# Mutating a minibinder against THEM4

The target is the acyl-coenzyme A thioesterase THEM4 from Chloroflexota.

Target sequence: MSRDGAPPPRMCYGCGAENEHGLHMEFRREGDRTVCDFTPVEFTQGYPGRMHGGVVSTMIDEAMGWAVYHSKKWGTTARLAVRYRRPVDLSSRLRVEAWITNERHRLIELRAQVRDESGQLLADSEGTYMLLDPRTASMLSALARHVGREDAPEVVP

Starting binder sequence: NSDAENIAAALFILREYIQMIKNAIEILRRALRKGSPDPEELERLLKQAQEDAEEYQEDYEYWASQ

Predicted structure:
């Protein structure tokens, strides 16, 4: 159960604990960075032995969302640009990091990096999030549950 | 890469947020017309949604002026 008072994203593909098909990423704050140590699983495969580029992008997007949440904010991805620098080997252990670089009028700019155990940069990214006030998100979610309608804005735990 | 892409993204997403809030206003108005068992709570939510719509519209206009 969530202890933050918002509906938990239990079925989130990136971090949802109840999504049997999800990545189950877990994030922590280290200084100004949001960090996940991730061990690839077989179903993230693209080419044999390598993680699908879309999954790399998913890990990055999730990390950026958690960086926004760690700053006590909510929002949704507005733009994501990913550079795939080296293949991600499924046998590697990965460190995914994201951090905020700027904020202006509800737009947050972020960067992210994916590295292996040796510190080799495998992918990096720039992205933007558009903030949704927590009270607005809560109102939309409560209304959707009350009348059985509308997708609530997704909130990263 | 740039300010132009950020402006476009901001305008698109804020428009989506504003539309969601406007939809919420309509749902709340409809529920109040039907005679809700808790009209004071719905009126509180309606006032909040109207205030939110104004605030998000102001940020939309900021980005539109960039």
């Amino acid at each position: 159960m969530s202890r933050d008072g918002a509906p938990p994203p239990r079925m989130c593909y990136g971090c949802g604990a109840e999504n049997e098909h999800g990545l189950h990423m877990e994030f922590r704050r280290e200084g100004d960075r949001t960090v996940c140590d991730f061990t690839p699983v077989e179903f993230t495969q693209g080419y044999p032995g390598r993680m699908h580029g879309g999954v790399v992008s998913t890990m990055i997007d999730e990390a950026m969302g958690w960086a926004v949440y760690h700053s006590k904010k909510w929002g949704t991805t507005a733009r994501l640009a990913v550079r795939y620098r080296r293949p991600v080997d499924l046998s590697s252990r990965l460190r995914v990091e994201a951090w905020i670089t700027n904020e202006r009028h509800r737009l947050i700019e972020l960067r992210a990096q994916v590295r292996d155990e040796s510190g080799q940069l495998l992918a990096d990214s720039e992205g933007t999030y558009m903030l949704l006030d927590p009270r607005t998100a809560s109102m939309l979610s409560a209304l959707a549950r009350h009348v059985g309608r509308e997708d609530a804005p997704e909130v990263v735990p | 890469n740039s300010d132009a892409e950020n402006i476009a993204a901001a305008l698109f997403i804020l428009r989506e947020y504003i539309q969601m809030i406007k939809n919420a206003i309509e749902i709340l108005r409809r529920a109040l017309r039907k005679g809700s068992p808790d009209p004071e709570e719905l009126e509180r939510l309606l006032k909040q949604a109207q205030e939110d719509a104004e605030e998000y519209q102001e940020d939309y206009e900021y980005w539109a002026s960039q």

Every structure and binding outcome here is a computed prediction, with no experimental measurement behind it.

## Round 1

Should the D52→N binder be expected to bind worse than the starting sequence?

Result: Yes, far worse in the prediction. In the binder's second helix, D52 forms a salt bridge with target R135 and a hydrogen bond with target T136. Neutral asparagine keeps only the hydrogen bond, and binder Y56 also loses hydrogen bonds, so the charge probably supports the surrounding polar network. The start remains the parent sequence.

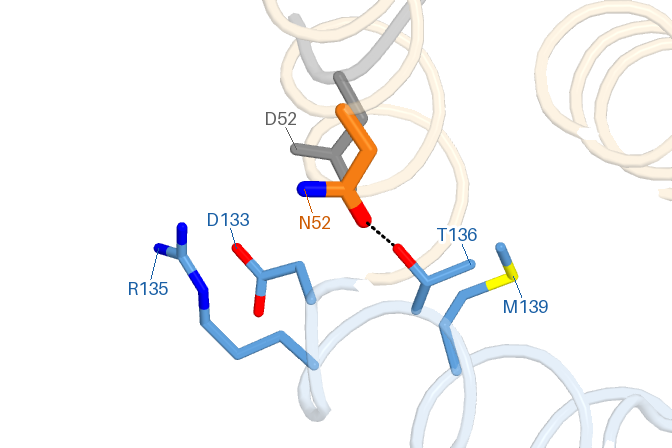
D52→N near target R135 and T136, with the old side chain gray, the new one orange and target residues blue. Only one of the repeated predictions is pictured each time, with dashes for its possible hydrogen bonds; only those that persist from model to model count as bonds in the text.

## Round 2

What happens to predicted binding with E5→M + Y62→Q?

Result: It decreases. Methionine at position 5, early in the first helix, still touches target R79 but cannot form glutamate's salt bridge. Glutamine at 62, late in the second, meets target H105 without an aromatic ring. Either loss could be responsible.

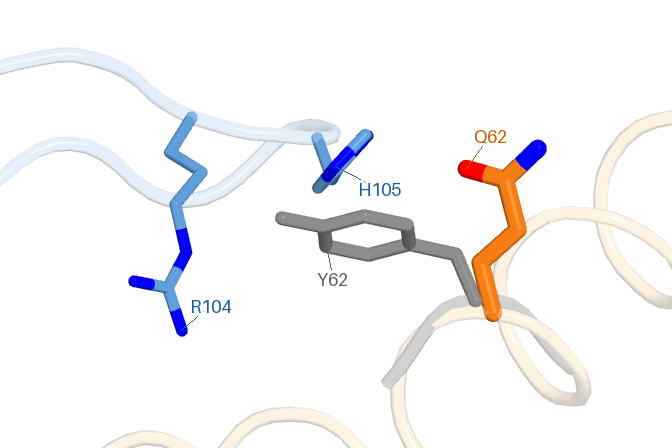
Y62→Q beside target R104 and H105.

## Round 3

Is the binder improved by I27→V + Q48→A + E51→R?

Result: It appears not; predicted binding worsens. In the first helix, V27 keeps its contacts with target L143 and V147. In the second, A48 gives up a hydrogen bond to the backbone of target R135, and R51 replaces a salt bridge to that arginine with a like charge. The changes around R135 are the likelier cause.

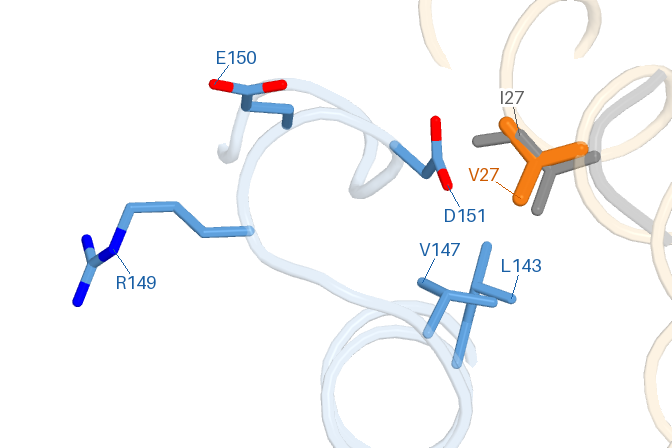
I27→V near target L143, V147 and D151.

## Round 4

Should I13→V + E55→M + Y62→W be expected to bind worse than the parent sequence?

Result: No, it should bind better. V13 still rests on target strand residues A78 and M130. In the second helix, M55 replaces a negative charge near target D133 with neutral packing, while the larger W62 reaches target R104 as well as H105. Relieved repulsion and broader contact may both help. All three mutations carry forward.

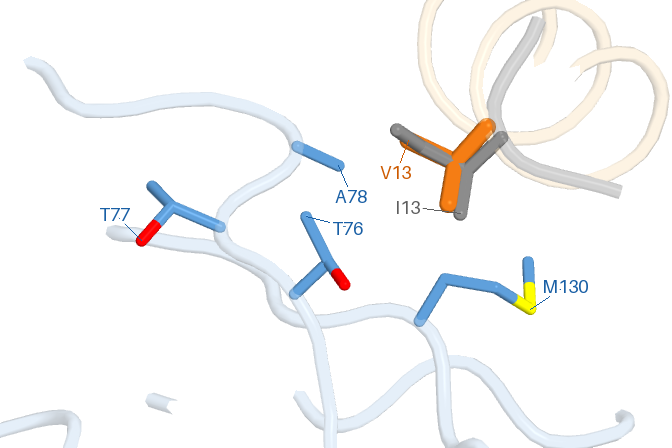
I13→V beside target T76, A78 and M130.

## Round 5

How does modelled binding respond to Y17→W + I27→E?

Result: It drops. Midway along the first helix, Y17 hydrogen-bonds to target T76 and the backbone of M130. Tryptophan covers the same patch but loses those bonds. E27 gains a salt bridge with target R149, although it puts a charge against the hydrophobic L143. Both changes may carry a cost.

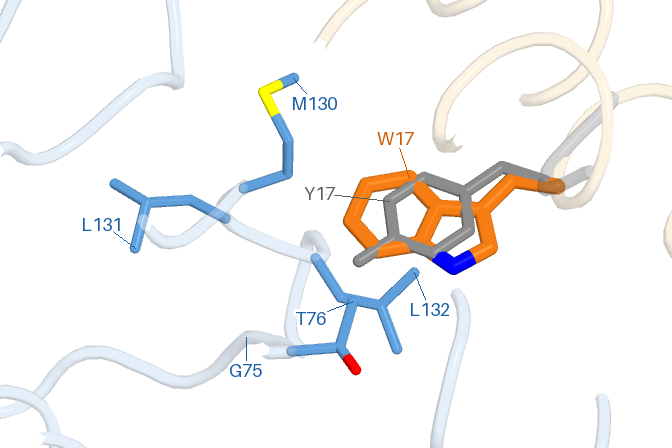
Y17→W among target T76, M130, L131 and L132.

## Round 6

Does I21→D + K34→A + D59→E improve the binder?

Result: Apparently not; predicted binding is much worse. I21, in the first helix, leans on target T136, whereas aspartate only grazes it and nonpolar M139. In the second helix, E59 keeps the hydrogen bond to target H105 but loses the salt bridge with R106. Position 34 has no lasting target contact either way, which points toward the other two.

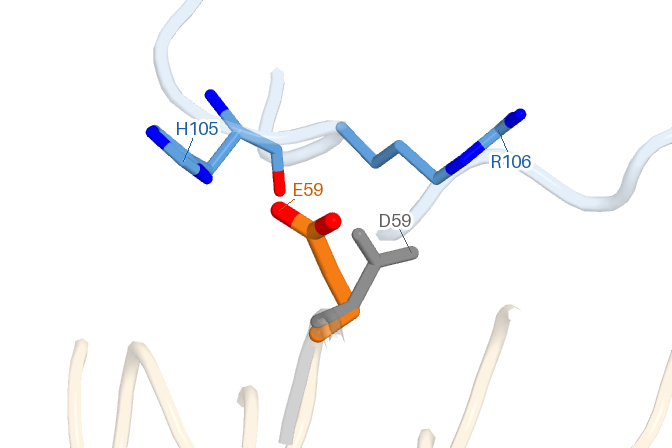
D59→E beside target H105 and R106.

## Round 7

Is N6→M + M55→N likely to bind worse than the parent sequence?

Result: Yes, the model puts it far behind. M6 spreads across target strand residues L107, E109 and T128 but sacrifices asparagine's hydrogen bond to R79. The shorter, polar N55 no longer packs against target D133. The extra reach at 6 seemingly cannot offset these losses.

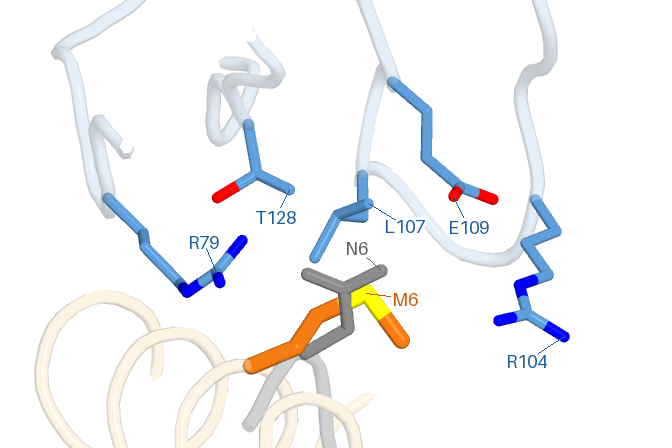
N6→M near target R79, L107, E109 and T128.

## Round 8

What happens to predicted binding with E5→W + A24→T?

Result: It decreases. As in round 2, position 5 touches target R79 without a salt bridge. T24, in the first helix, presses more closely on target M139, L140 and L143, but brings a hydroxyl into a hydrophobic patch, and binder I21 loses its contact with target T136. Neither mutation is tested alone.

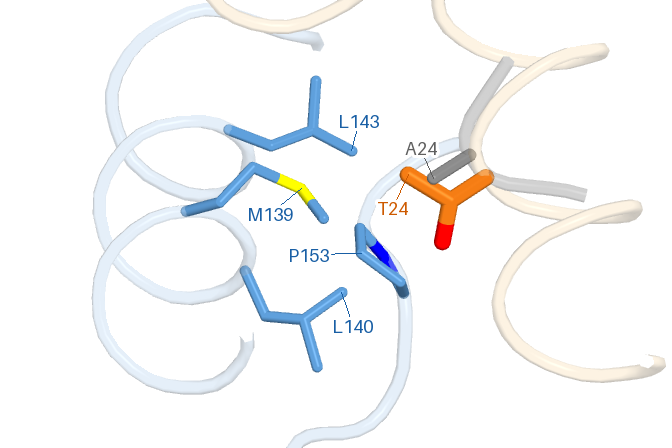
A24→T facing target M139, L140 and L143.

## Round 9

Is the binder improved by D3→H?

Result: It appears not; modelled binding worsens. Near the binder's N-terminus, D3 forms a salt bridge with target R104, while histidine finds no stable partner. Binder D59 and W63 also lose contacts with target H105 and R104, respectively, suggesting that this end of the interface loosens.

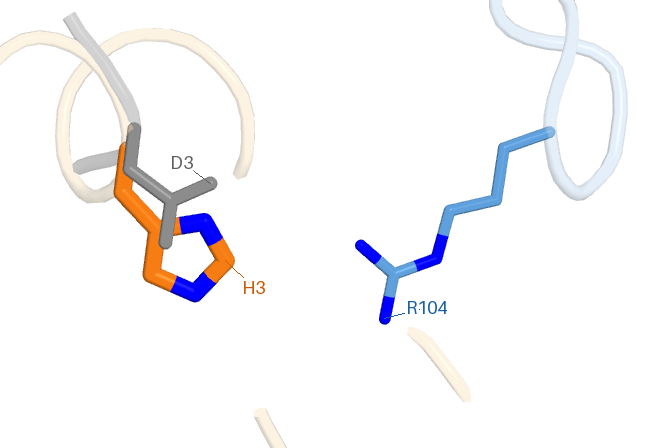
D3→H near target R104.

## Round 10

Should A9→G be expected to bind worse than the parent sequence?

Result: No, it should bind better, and G9 joins the parent sequence. A9 sits against target A78, which glycine hardly contacts. Glycine usually destabilizes helices, but removing the methyl group may let this one settle differently: binder M20, I27 and L45 gain contacts with target V155, D151 and L143, respectively.

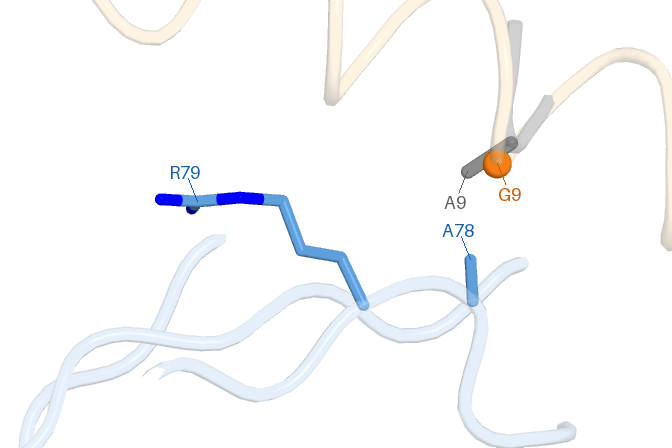
A9→G beside target A78 and R79.

## Round 11

How does modelled binding respond to N6→E + L14→V + Y56→F?

Result: It falls sharply. In the first helix, E6 loses its packing against target L107, while V14 still meets target M130. In the second, F56 lacks the hydroxyl for tyrosine's hydrogen bonds to target T136 and the D133 backbone, and touches L132 instead. Those bonds are a plausible loss, though the effects cannot be separated.

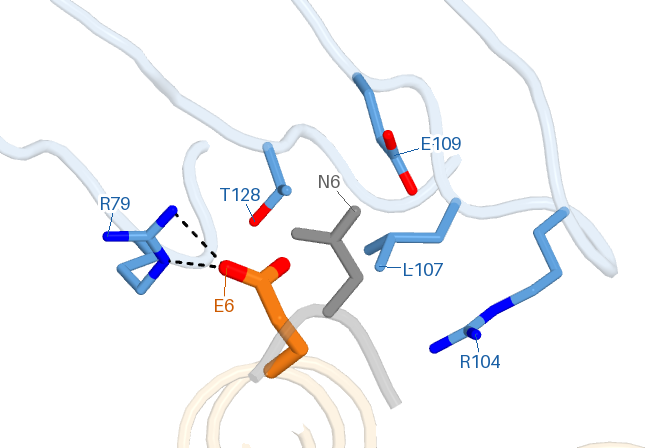
N6→E near target R79, R104, L107 and T128.

## Round 12

Does A10→F + A49→F improve the binder?

Result: Apparently not; predicted binding is far worse. F10, in the first helix, packs against target R106, L107 and M130, where alanine made only light contact. F49, in the second, extends beyond target M139 to L140 and L143. Contacts elsewhere disappear, so the rings may wedge the proteins apart.

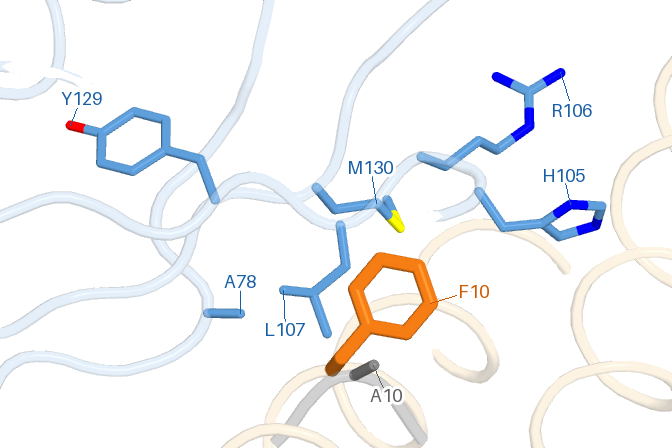
A10→F near target R106, L107 and M130.

## Round 13

Is A10→D likely to bind worse than the parent sequence?

Result: Yes, much worse in the model. Aspartate gains a salt bridge with target R79 and a hydrogen bond with T128, but binder D3 and E5 lose their own salt bridges. Burying a charge beside target A78 and L107 is probably costly too. With round 12, this suggests that position 10 suits something small and nonpolar.

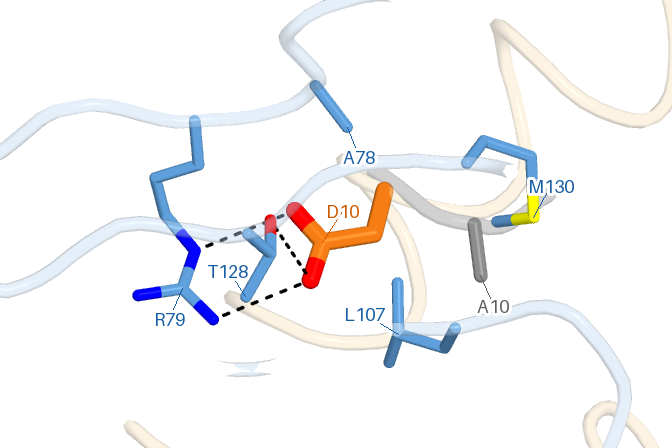
A10→D among target A78, R79, L107 and T128.

## Round 14

What happens to predicted binding with Y17→R + I21→T + A31→I?

Result: It decreases greatly. Along the first helix, R17 still hydrogen-bonds to target T76 and the M130 backbone but no longer packs against T76 or L131. T21 only brushes target T136, while I31 gains contact with target V147. Hydrogen bonds alone may be a poor substitute for the ring at 17.

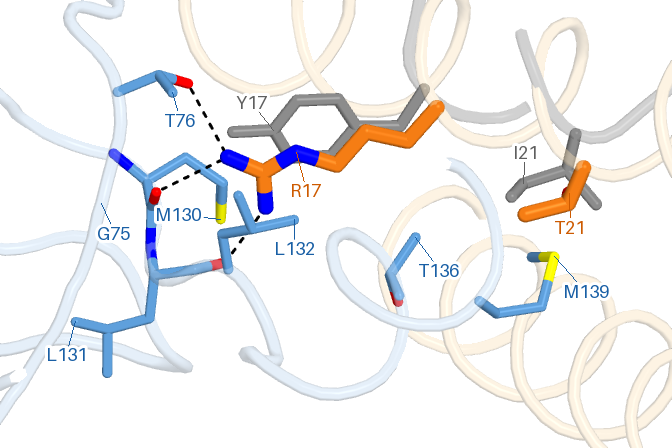
Y17→R and I21→T near target T76, M130, L132 and T136.

## Round 15

Is the binder improved by Y17→A + D59→Q?

Result: It appears not; modelled binding worsens severely. Alanine removes tyrosine's hydrogen bonds and nearly all its packing, leaving a faint contact with target L132. Glutamine loses aspartate's bonds to target H105 and R106. Each helix gives up a likely anchor.

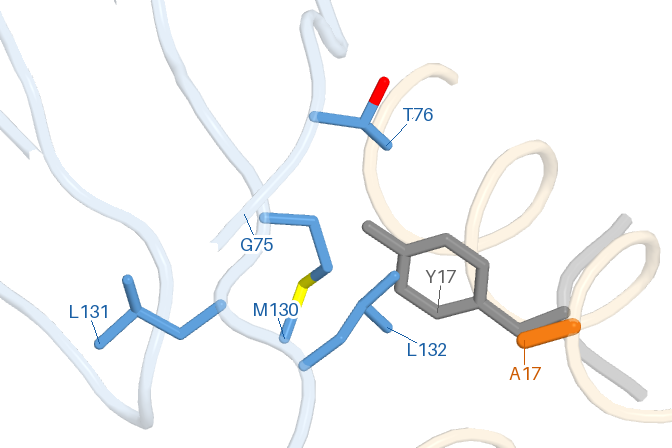
Y17→A near target T76, M130, L131 and L132.

## Round 16

Should E54→K be expected to bind worse than the parent sequence?

Result: No, it should bind about the same. Neither residue at this second-helix position contacts the target consistently, which probably explains why reversing the charge matters so little. The parent sequence keeps E54.

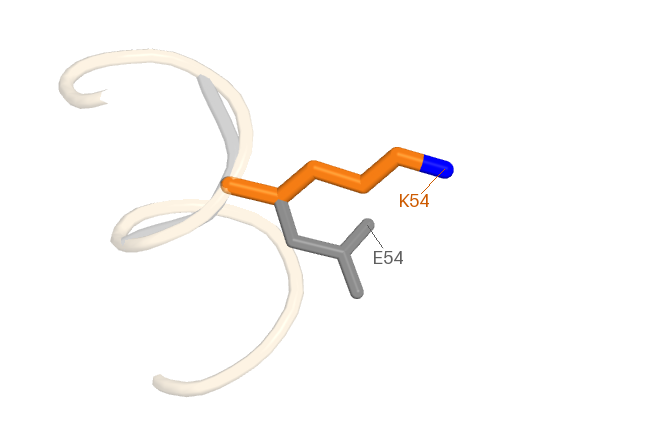
E54→K, with no target residue close enough to draw.

## Round 17

How does modelled binding respond to G9→E?

Result: It drops. Where glycine just skims target A78, glutamate adds a salt bridge to R79 and a hydrogen bond to T128. However, binder V13, M20 and L45 each lose packing. As in round 10, a side chain here may hinder the fit farther along.

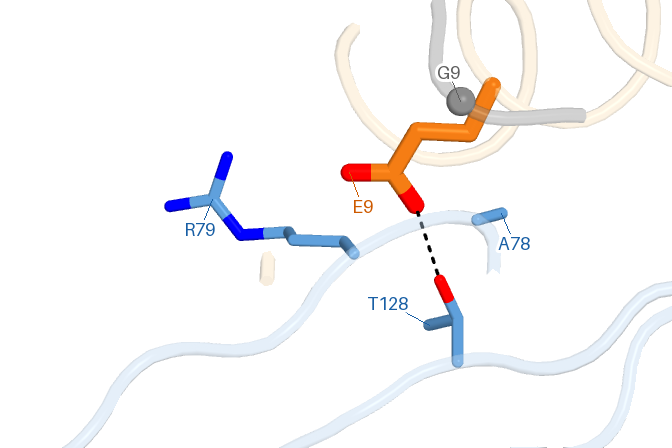
G9→E near target A78, R79 and T128.

## Round 18

Does S2→V + D3→H improve the binder?

Result: Apparently not; predicted binding is essentially unchanged, and the parent sequence stays. Position 2 only grazes target R79 either way, and H3 again loses the salt bridge to target R104. The contacts do not explain the difference from round 9; V2 or the newer G9 background may compensate.

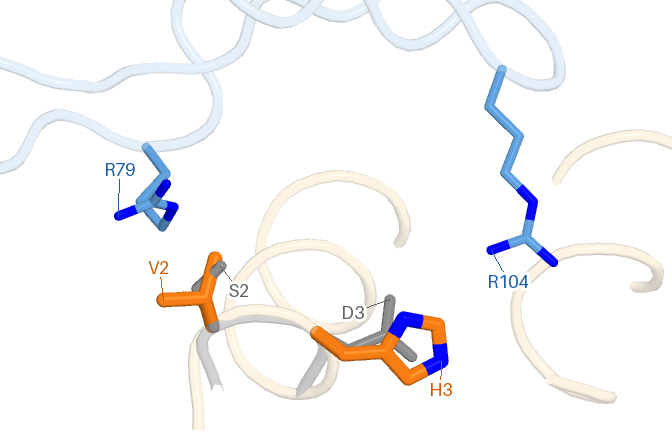
S2→V and D3→H near target R79 and R104.

## Round 19

Is I21→V + A31→L likely to bind worse than the parent sequence?

Result: No, it is predicted to bind better, and both mutations are kept. V21 eases away from target T136 but stays nonpolar, unlike the earlier aspartate and threonine. L31 packs against target V147, which alanine scarcely reached, and binder A24 now meets target M139. Better hydrophobic fit is a plausible explanation, though the credit cannot be divided.

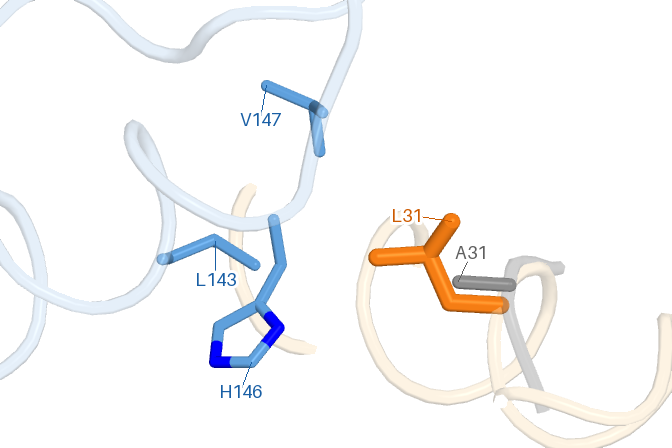
A31→L near target L143, H146 and V147.

## What this target wants

The best design carries A9→G + I13→V + I21→V + A31→L + E55→M + Y62→W. It is predicted to bind far better than the start, with a confidently modelled interface.

Final binder sequence: NSDAENIAGALFVLREYIQMVKNAIEILRRLLRKGSPDPEELERLLKQAQEDAEMYQEDYEWWASQ

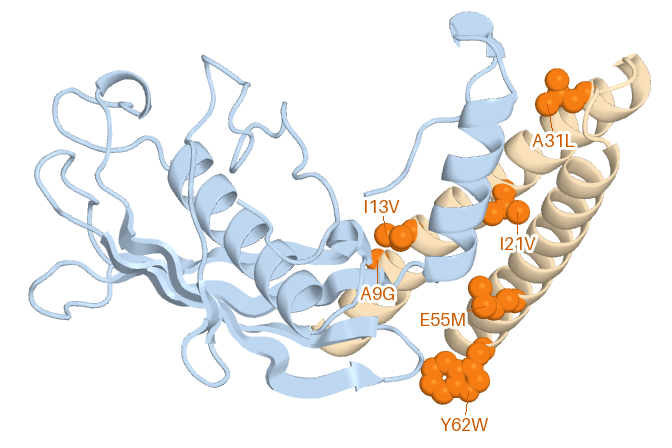
The final complex, with the target pale blue, the binder pale orange and side chains that differ from the start as orange spheres.

The predictions favor tyrosine at binder position 17, combining ring packing with hydrogen bonds to target T76 and M130. They also favor D52 and Y56 at target T136, and D59 at target H105 and R106. Of these, only D52 was mutated alone. Near the N-terminus, E5 and N6 engage target R79, while the value of D3 at target R104 seems to depend on context.

Nonpolar side chains supply much of the rest: binder V13 and L14 on target M130; M20, A24, I27, L28, L31, L45 and A49 along the target's M139 to V147 stretch; and W62 and W63 at target R104 and H105. Neutral M55 suits the spot beside target D133.

The predictions favor keeping positions 9, 10, 24 and 49 small and position 21 nonpolar. They argue against like charges facing target R135 or D133, and against adding bulk or a salt bridge at the expense of the surrounding fit.